The target is a DUF4222 domain-containing protein from Yersinia.

Target sequence: MTNPGTTTTNPLQLLDRYYKDKRGIRVHVIRYDSTTGEVIYLRDDYEHGELTKPIRRFRAEFTEVVI

Starting minibinder: MSKKQLERLVIAIMDQLSAFLIRYLRSKDPRFKRRNRRRFARYQRIFARLVYRYVRRNPAIRRNFRRIKRRFKRLGKKAEAFLESLDYVLDDDD

In silico complex, binder last:
């Protein structure tokens, strides 16, 4: 049985999109650092700057917001 | 040079960075925050990179990170997003 997942291997497809985790926390991915393999994102309730997370962990924790 | 010397250096740097980060997040002084906004962003990135590079690989550094994490947790919502961005290093899901 094949269920197409939302997982992609191309990090550029993550850019400039909104995501949420299981709790509904929403983030906005603004950059990918190919040297470190990290996704850089903003969170509305965190005004102090950019957050980073390794892309494998980001993909495991967040899914794209679908309208 | 030595593994133990590097370990002590990284711990000292993490302590210094985290002390500033906590002071910034706790502060209610808007002039202090505006004056230090870029430094906070830079120190936060450096702290996060040290966590990424060393915490999984080094038990003493990991133990120090857990101690620092408890200090950040006492800030509640002010530090929540930052702490959650780093939770992958302990492989802890809440």
């Amino acid at each position: 049985m094949t269920n197409p997942g939302t997982t992609t291997t191309n990090p550029l497809q993550l850019l400039d999109r909104y995501y949420k985790d299981k709790r509904g926390i929403r983030v906005h991915v603004i950059r990918y650092d190919s040297t470190t393999g990290e996704v850089i994102y903003l969170r509305d309730d965190y005004e102090h700057g950019e957050l980073t997370k390794p892309i494998r962990r980001f993909r495991a924790e967040f899914t794209e917001v679908v309208i | 040079m030595s593994k133990k010397q590097l370990e002590r250096l990284v711990i000292a740097i993490m302590d210094q960075l985290s002390a500033f980060l906590i002071r910034y997040l706790r502060s209610k002084d808007p002039r202090f925050k505006r004056r230090n906004r870029r430094r906070f962003a830079r120190y936060q990135r450096i702290f996060a990179r040290l966590v990424y590079r060393y915490v999984r690989r080094n038990p003493a550094i990991r133990r120090n990170f857990r101690r620092i994490k408890r200090r950040f947790k006492r800030l509640g919502k002010k530090a929540e997003a930052f702490l959650e961005s780093l939770d992958y290093v302990l492989d802890d899901d809440d």

All structures here were modelled, and every effect on binding is a prediction, not a measurement.

## Mutant 1

Compared with the starting design, the predicted binding outcome for Ala81Pro/Glu84Asp was a gain. Both positions lie in the binder's fourth helix. Pro81 rested against target Arg43 and Tyr46, as alanine had, and Asp84 kept glutamate's salt bridges to target Arg23 and Arg43. These unchanged contacts did not explain the gain, though less flexible residues may have steadied them. This mutant became the template for further changes.

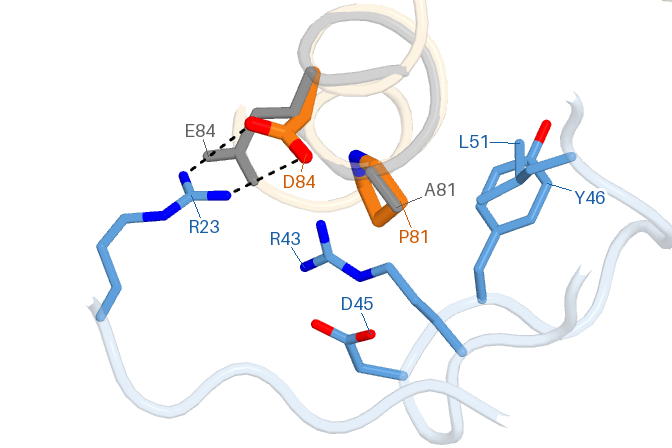
Ala81Pro and Glu84Asp near target Arg23, Arg43 and Tyr46, with old side chains in gray, new ones in orange and target residues in blue. Here and below, any dashes link polar atoms that lie close in one sampled model; the description keeps to bonds found in a majority of the models.

## Mutant 2

The Phe40Tyr/Gln44Met/Arg49Glu variant was predicted to lose much of its affinity. It could not be placed reliably on the target. In the template's second helix, Phe40 lay against target His48, Gln44 hydrogen-bonded to target Tyr46 and the backbone of Glu50, and Arg49 grazed target Asp33. Methionine cannot replace those hydrogen bonds, and glutamate may have been repelled by the aspartate.

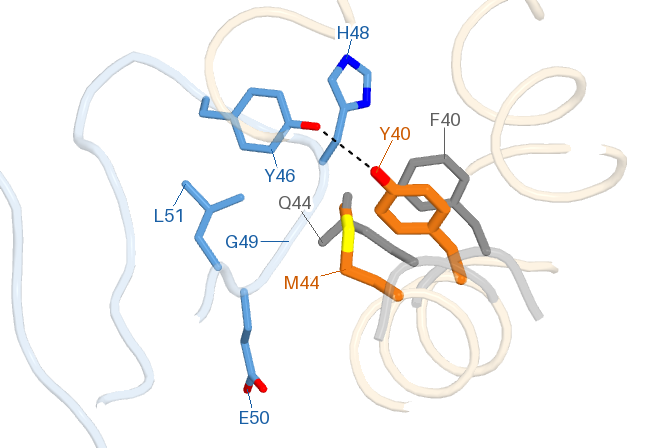
Phe40Tyr and Gln44Met beside target Tyr46, His48 and Glu50.

## Mutant 3

Tyr52Trp/Glu80Leu/Ser85Asp was worth a look because it severely impaired modelled binding. No dependable complex emerged. Leucine could not keep Glu80's salt bridges to target Arg23 and Arg43, and aspartate put a charge where Ser85 had touched the nonpolar target Leu51. Either could have mattered, as could a larger ring where Tyr52 met target Pro54.

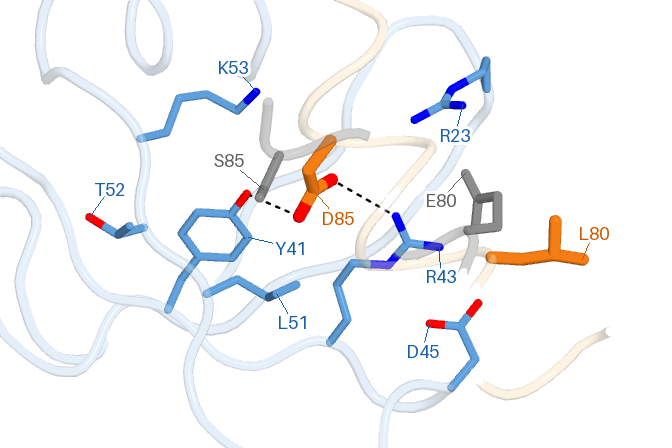
Glu80Leu and Ser85Asp with target Arg23, Arg43 and Leu51.

## Mutant 4

In silico, Pro81Met/Asp92Ser lowered affinity sharply. The binder's position became uncertain. Asp92, in its tail, had only brushed target Arg57, whereas Pro81 had sat directly against target Arg43 and Tyr46. A long methionine crowding that spot seemed the likelier cause.

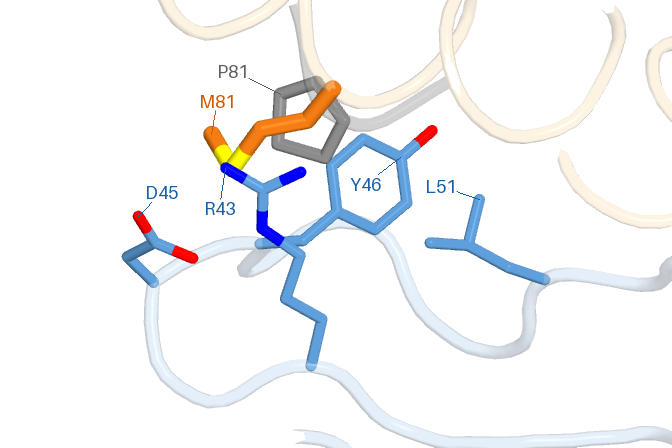
Pro81Met near target Arg43 and Tyr46.

## Mutant 5

Judged against the template, the Ser18Ala/Pro81Ala variant's predicted hold was neither firmer nor looser. Binder position 18 made no lasting contact, and Ala81 met target Arg43 and Tyr46 just as proline had, although binder Glu80 lost its salt bridge to target Arg23. Either compact residue apparently suited position 81, hinting that Asp84 had supplied the earlier gain. The template was kept.

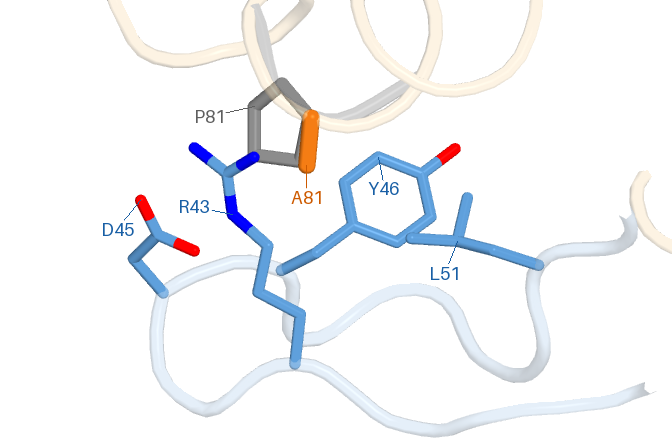
Pro81Ala near target Arg43 and Tyr46.

## Mutant 6

For Gln44Glu/Pro81Leu, the prediction was a large regression from the template. The model found no convincing way to bind. Glutamate resembles glutamine in shape but lacks its hydrogen-bond donor, and it brought negative charge toward target Glu50. Leucine also added bulk against target Arg43 and Tyr46, so either change could have been responsible.

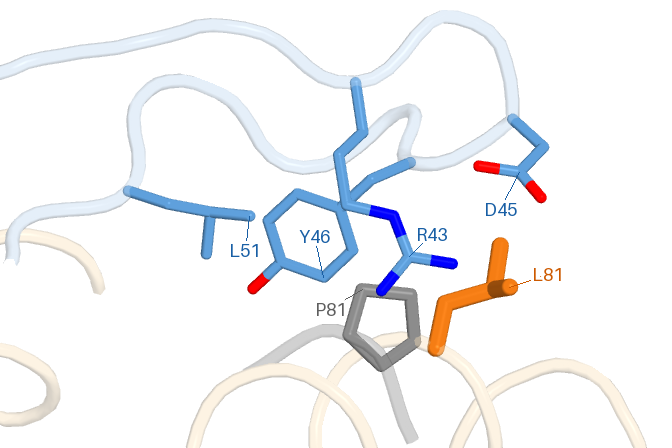
Pro81Leu beside target Arg43 and Tyr46.

## Mutant 7

Relative to the template, the computed outcome for Leu25Phe/Lys78Tyr was a loss. In the first helix, Phe25 reached target Tyr46 as well as His48, which leucine had already touched. Tyr78, like lysine, only skimmed those two residues. Binder Arg45 gained salt bridges to target Asp33 and Glu38, while binder Glu80 lost its bridge to target Arg23. The contacts offered no clear reason for the decline.

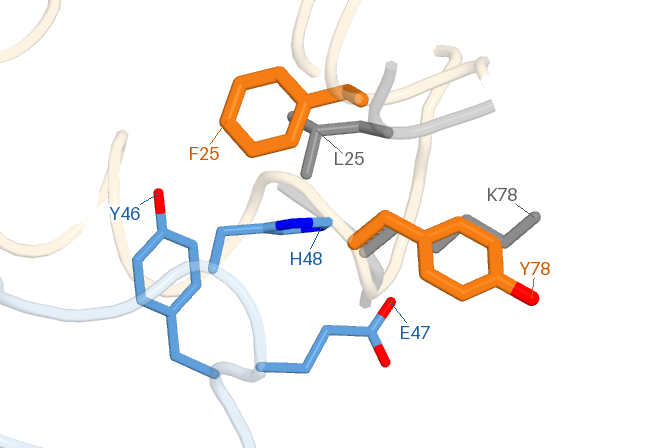
Leu25Phe and Lys78Tyr around target Tyr46 and His48.

## Mutant 8

The Leu25Tyr/Val51Ala variant was expected to gain affinity. Tyr25 lay against target Tyr46 and His48 and also hydrogen-bonded to Tyr46, a bond neither leucine nor phenylalanine had made. Binder position 51 stayed out of regular contact. A ring with a polar tip was therefore the likely benefit, though it was not tested alone. Both changes entered the template.

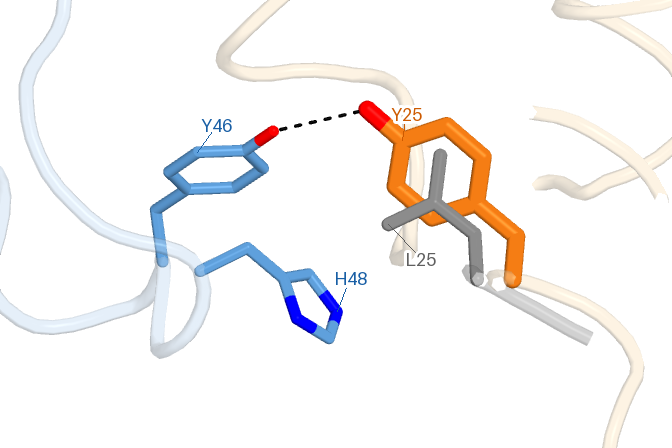
Leu25Tyr with target Tyr46 and His48.

## Mutant 9

Gly76Val/Ser85Ala deserved attention because it greatly weakened predicted binding. The complex could not be modelled with confidence. Gly76, in a binder loop, had no persistent target contact, but glycine permits backbone turns that valine resists. Alanine also removed the hydroxyl of Ser85 beside target Leu51. The damage may have involved the binder's fold, the interface or both.

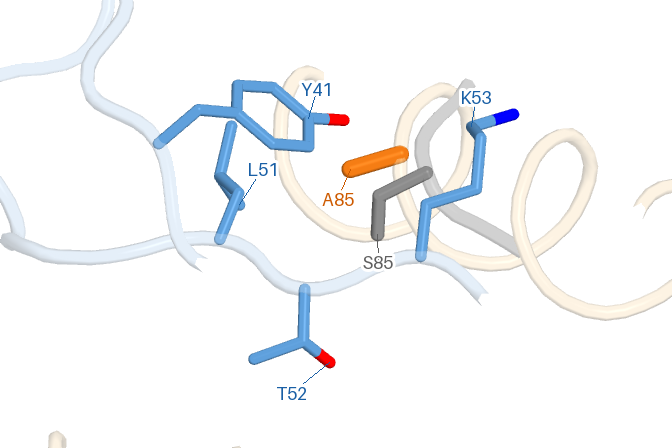
Ser85Ala overlaid on the template's pose, near target Leu51 and Lys53.

## Mutant 10

In the model, Tyr24Thr/Tyr25Lys reduced affinity drastically. No trustworthy pose remained. Both binder tyrosines had contacted target His48, and Tyr25 had also engaged target Tyr46. A short threonine and a flexible, charged lysine were probably poor substitutes for two flat rings against this target loop.

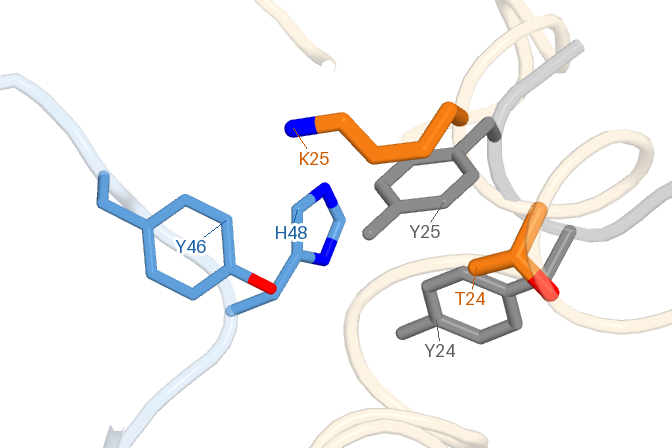
Tyr24Thr and Tyr25Lys near target Tyr46 and His48.

## Mutant 11

Next to the template, the Tyr25Asn/Pro81Val variant's modelled grip was far looser. Its placement was unresolved. Asparagine can form hydrogen bonds but offers little of Tyr25's surface to target Tyr46 and His48. Branched valine may also have fitted poorly where Pro81 had met target Arg43 and Tyr46.

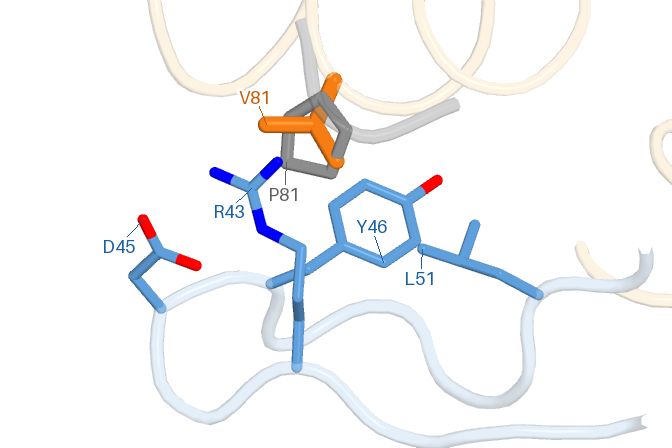
Pro81Val alongside target Arg43 and Tyr46.

## Mutant 12

With Tyr25Leu/Ser85Asn, computed binding fell far below the template's. The binder did not settle into a credible position. Leucine gave up the hydrogen bond to target Tyr46, but earlier designs had been modelled in place with Leu25. Suspicion thus fell on Asn85, which may have been too large for serine's place beside target Leu51.

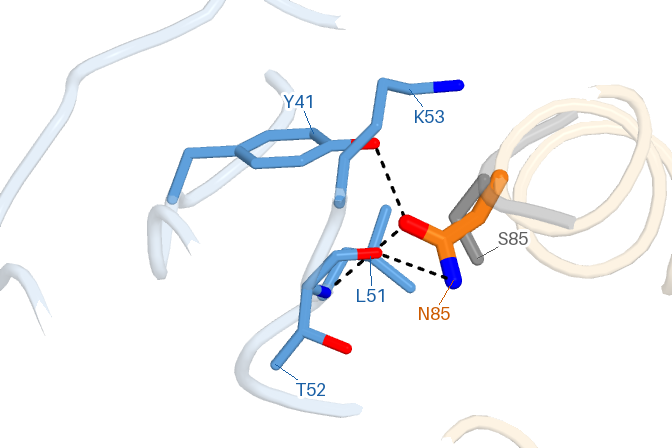
Ser85Asn near target Leu51, Thr52 and Lys53.

## Mutant 13

Against the template, the predicted result for Phe72Leu/Lys78Pro/Tyr88Asp was a gain. Tyr88 had leaned on target Pro54 and Arg57. Asp88 instead formed salt bridges with target Lys53 and Arg57 and a backbone hydrogen bond to Arg57, despite the like charge of target Glu61 nearby. Leu72 made no stable contact, and Pro78 only grazed target Tyr46 and His48.

Elsewhere, binder Arg45 gained salt bridges to target Asp33 and Glu38, while Ser85 lost contact with target Leu51 and Asp84 lost a backbone hydrogen bond to target Lys53. Better charge matching plausibly drove the gain, but no change was isolated. All three joined the template.

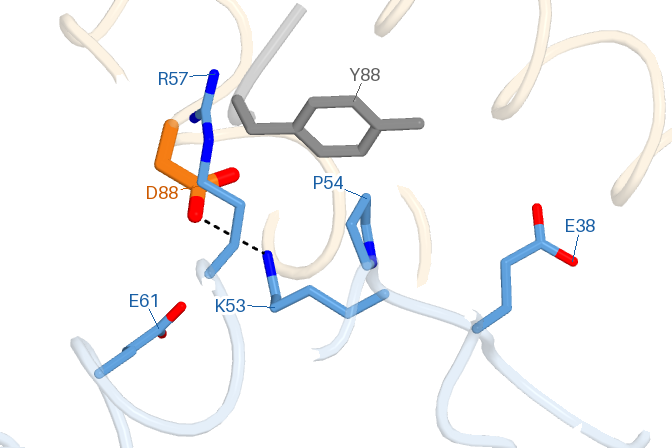
Tyr88Asp among target Lys53, Pro54, Arg57 and Glu61.

## Mutant 14

The Pro81Glu/Phe82His variant was expected to shed much of its affinity. It yielded no reliable complex. Pro81 now also touched target Asp45, which could repel a glutamate. Phe82 had covered target Tyr46 and Leu51, a largely nonpolar surface that the smaller, more polar histidine probably suited less well.

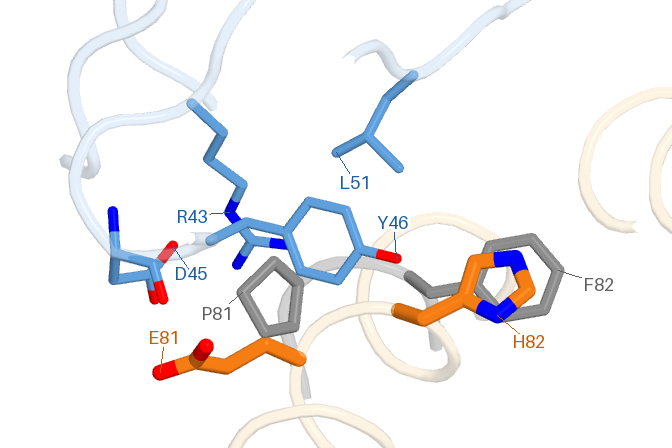
Pro81Glu and Phe82His near target Asp45, Tyr46 and Leu51.

## Mutant 15

Arg45Lys/Pro81Glu/Asp94Glu was instructive because it badly impaired predicted binding. Lys45 still touched target Thr52 but lacked arginine's salt bridges to target Asp33 and Glu38, perhaps because lysine spans two acids less easily. Glu81 made a backbone hydrogen bond to target Arg43 but pressed against the like-charged target Asp45. Position 94 remained peripheral. The disturbance also spread, as binder Tyr24 slipped off target His48 and Asp88 lost its salt bridge to target Arg57.

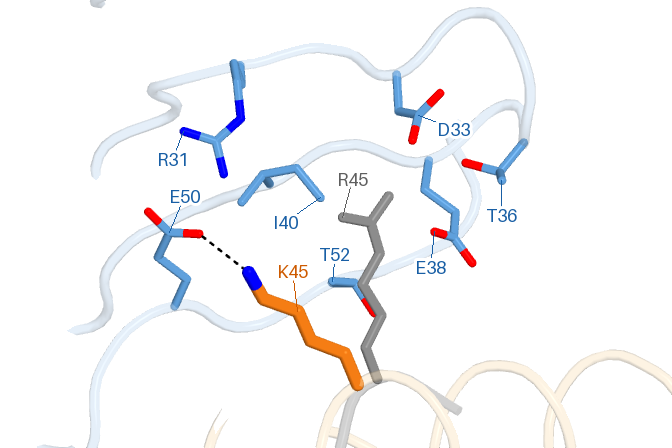
Arg45Lys with target Arg31, Asp33, Glu38 and Thr52.

## Mutant 16

By computation, Tyr52Trp/Pro78Ala/Asp84Gln lowered affinity steeply. Neutral Gln84 made a hydrogen bond to target Arg43 in place of salt bridges to both Arg23 and Arg43. Trp52 still lay against target Pro54 and Arg57 but lost tyrosine's hydrogen bond to target Lys53, while position 78 stayed marginal. Binder Glu80 gained a salt bridge to target Arg43, and binder Arg45 traded target Glu38 for Glu50, apparently without making up for the losses.

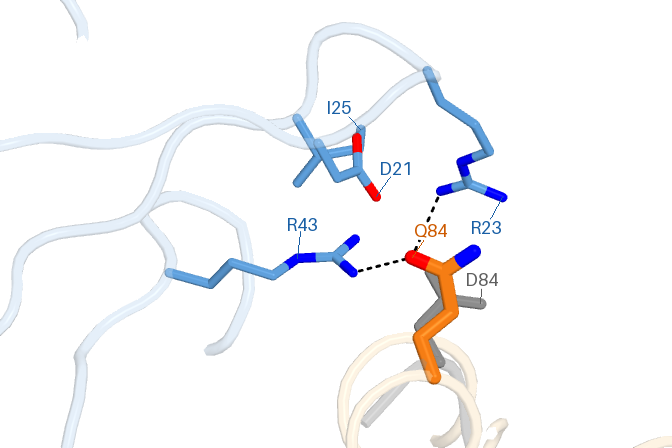
Asp84Gln near target Asp21, Arg23 and Arg43.

## Mutant 17

Measured against the template's prediction, the Phe82Val/Ser85Trp variant's computed hold was much looser. Its pose was undetermined. Valine probably covered too little of target Tyr46 and Leu51. Tryptophan, meanwhile, may have clashed where Ser85 had come close enough for a backbone hydrogen bond to target Lys53.

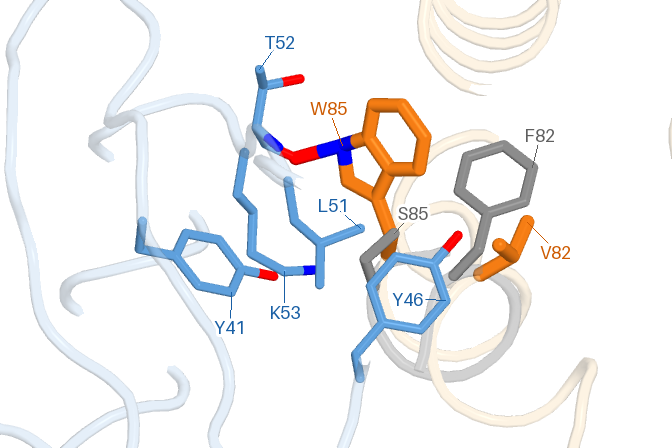
Phe82Val and Ser85Trp near target Tyr46, Leu51 and Lys53.

## Mutant 18

For Asp88Lys/Val89Trp, the model indicated a major step back from the template. No convincing bound arrangement was found. Lysine reversed the charge facing target Lys53 and Arg57, likely turning attraction into repulsion. Tryptophan added bulk where Val89 had scarcely reached target Arg57, and may have contributed.

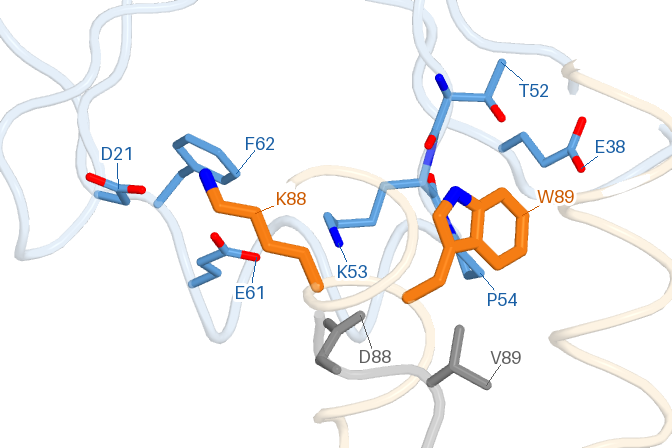
Asp88Lys and Val89Trp overlaid on the template's pose, near target Lys53, Pro54 and Glu61.

## The resulting design

Mutant 13 was the best overall, with a confidently modelled interface and predicted binding far better than the starting design's. It carried Leu25Tyr/Val51Ala/Phe72Leu/Lys78Pro/Ala81Pro/Glu84Asp/Tyr88Asp.

Final sequence: MSKKQLERLVIAIMDQLSAFLIRYYRSKDPRFKRRNRRRFARYQRIFARLAYRYVRRNPAIRRNFRRIKRRLKRLGKPAEPFLDSLDDVLDDDD

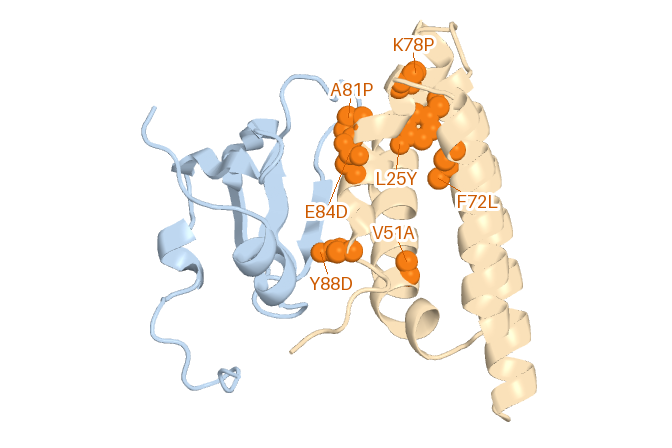
The whole final complex, with the target in pale blue, the binder in pale orange and side chains differing from the start as orange spheres.

## What the predictions favored

Because changes always came in groups, these preferences are inferences. Around target Tyr46 and His48, the predictions favored aromatic binder residues: Tyr24, Phe40, Phe82 (which also covered target Leu51) and Tyr25 with its added hydrogen bond. Binder Gln44 supplied hydrogen bonds to target Tyr46 and the Glu50 backbone, and binder Tyr52 combined packing on target Pro54 with a hydrogen bond to Lys53.

They also favored matched charges: binder Asp84 facing target Arg23 and Arg43, binder Asp88 facing target Lys53 and Arg57, and binder Arg45 facing target Asp33 and Glu38.

Two close-fitting binder positions appeared to need compact residues, proline or alanine at 81 and serine at 85. Every mutant with a bulkier or acidic residue at 81, or any replacement at 85, fared far worse. The predictions likewise argued against removing the rings around target Tyr46 and His48, replacing binder Gln44, neutralizing binder Asp84 or making position 88 positive.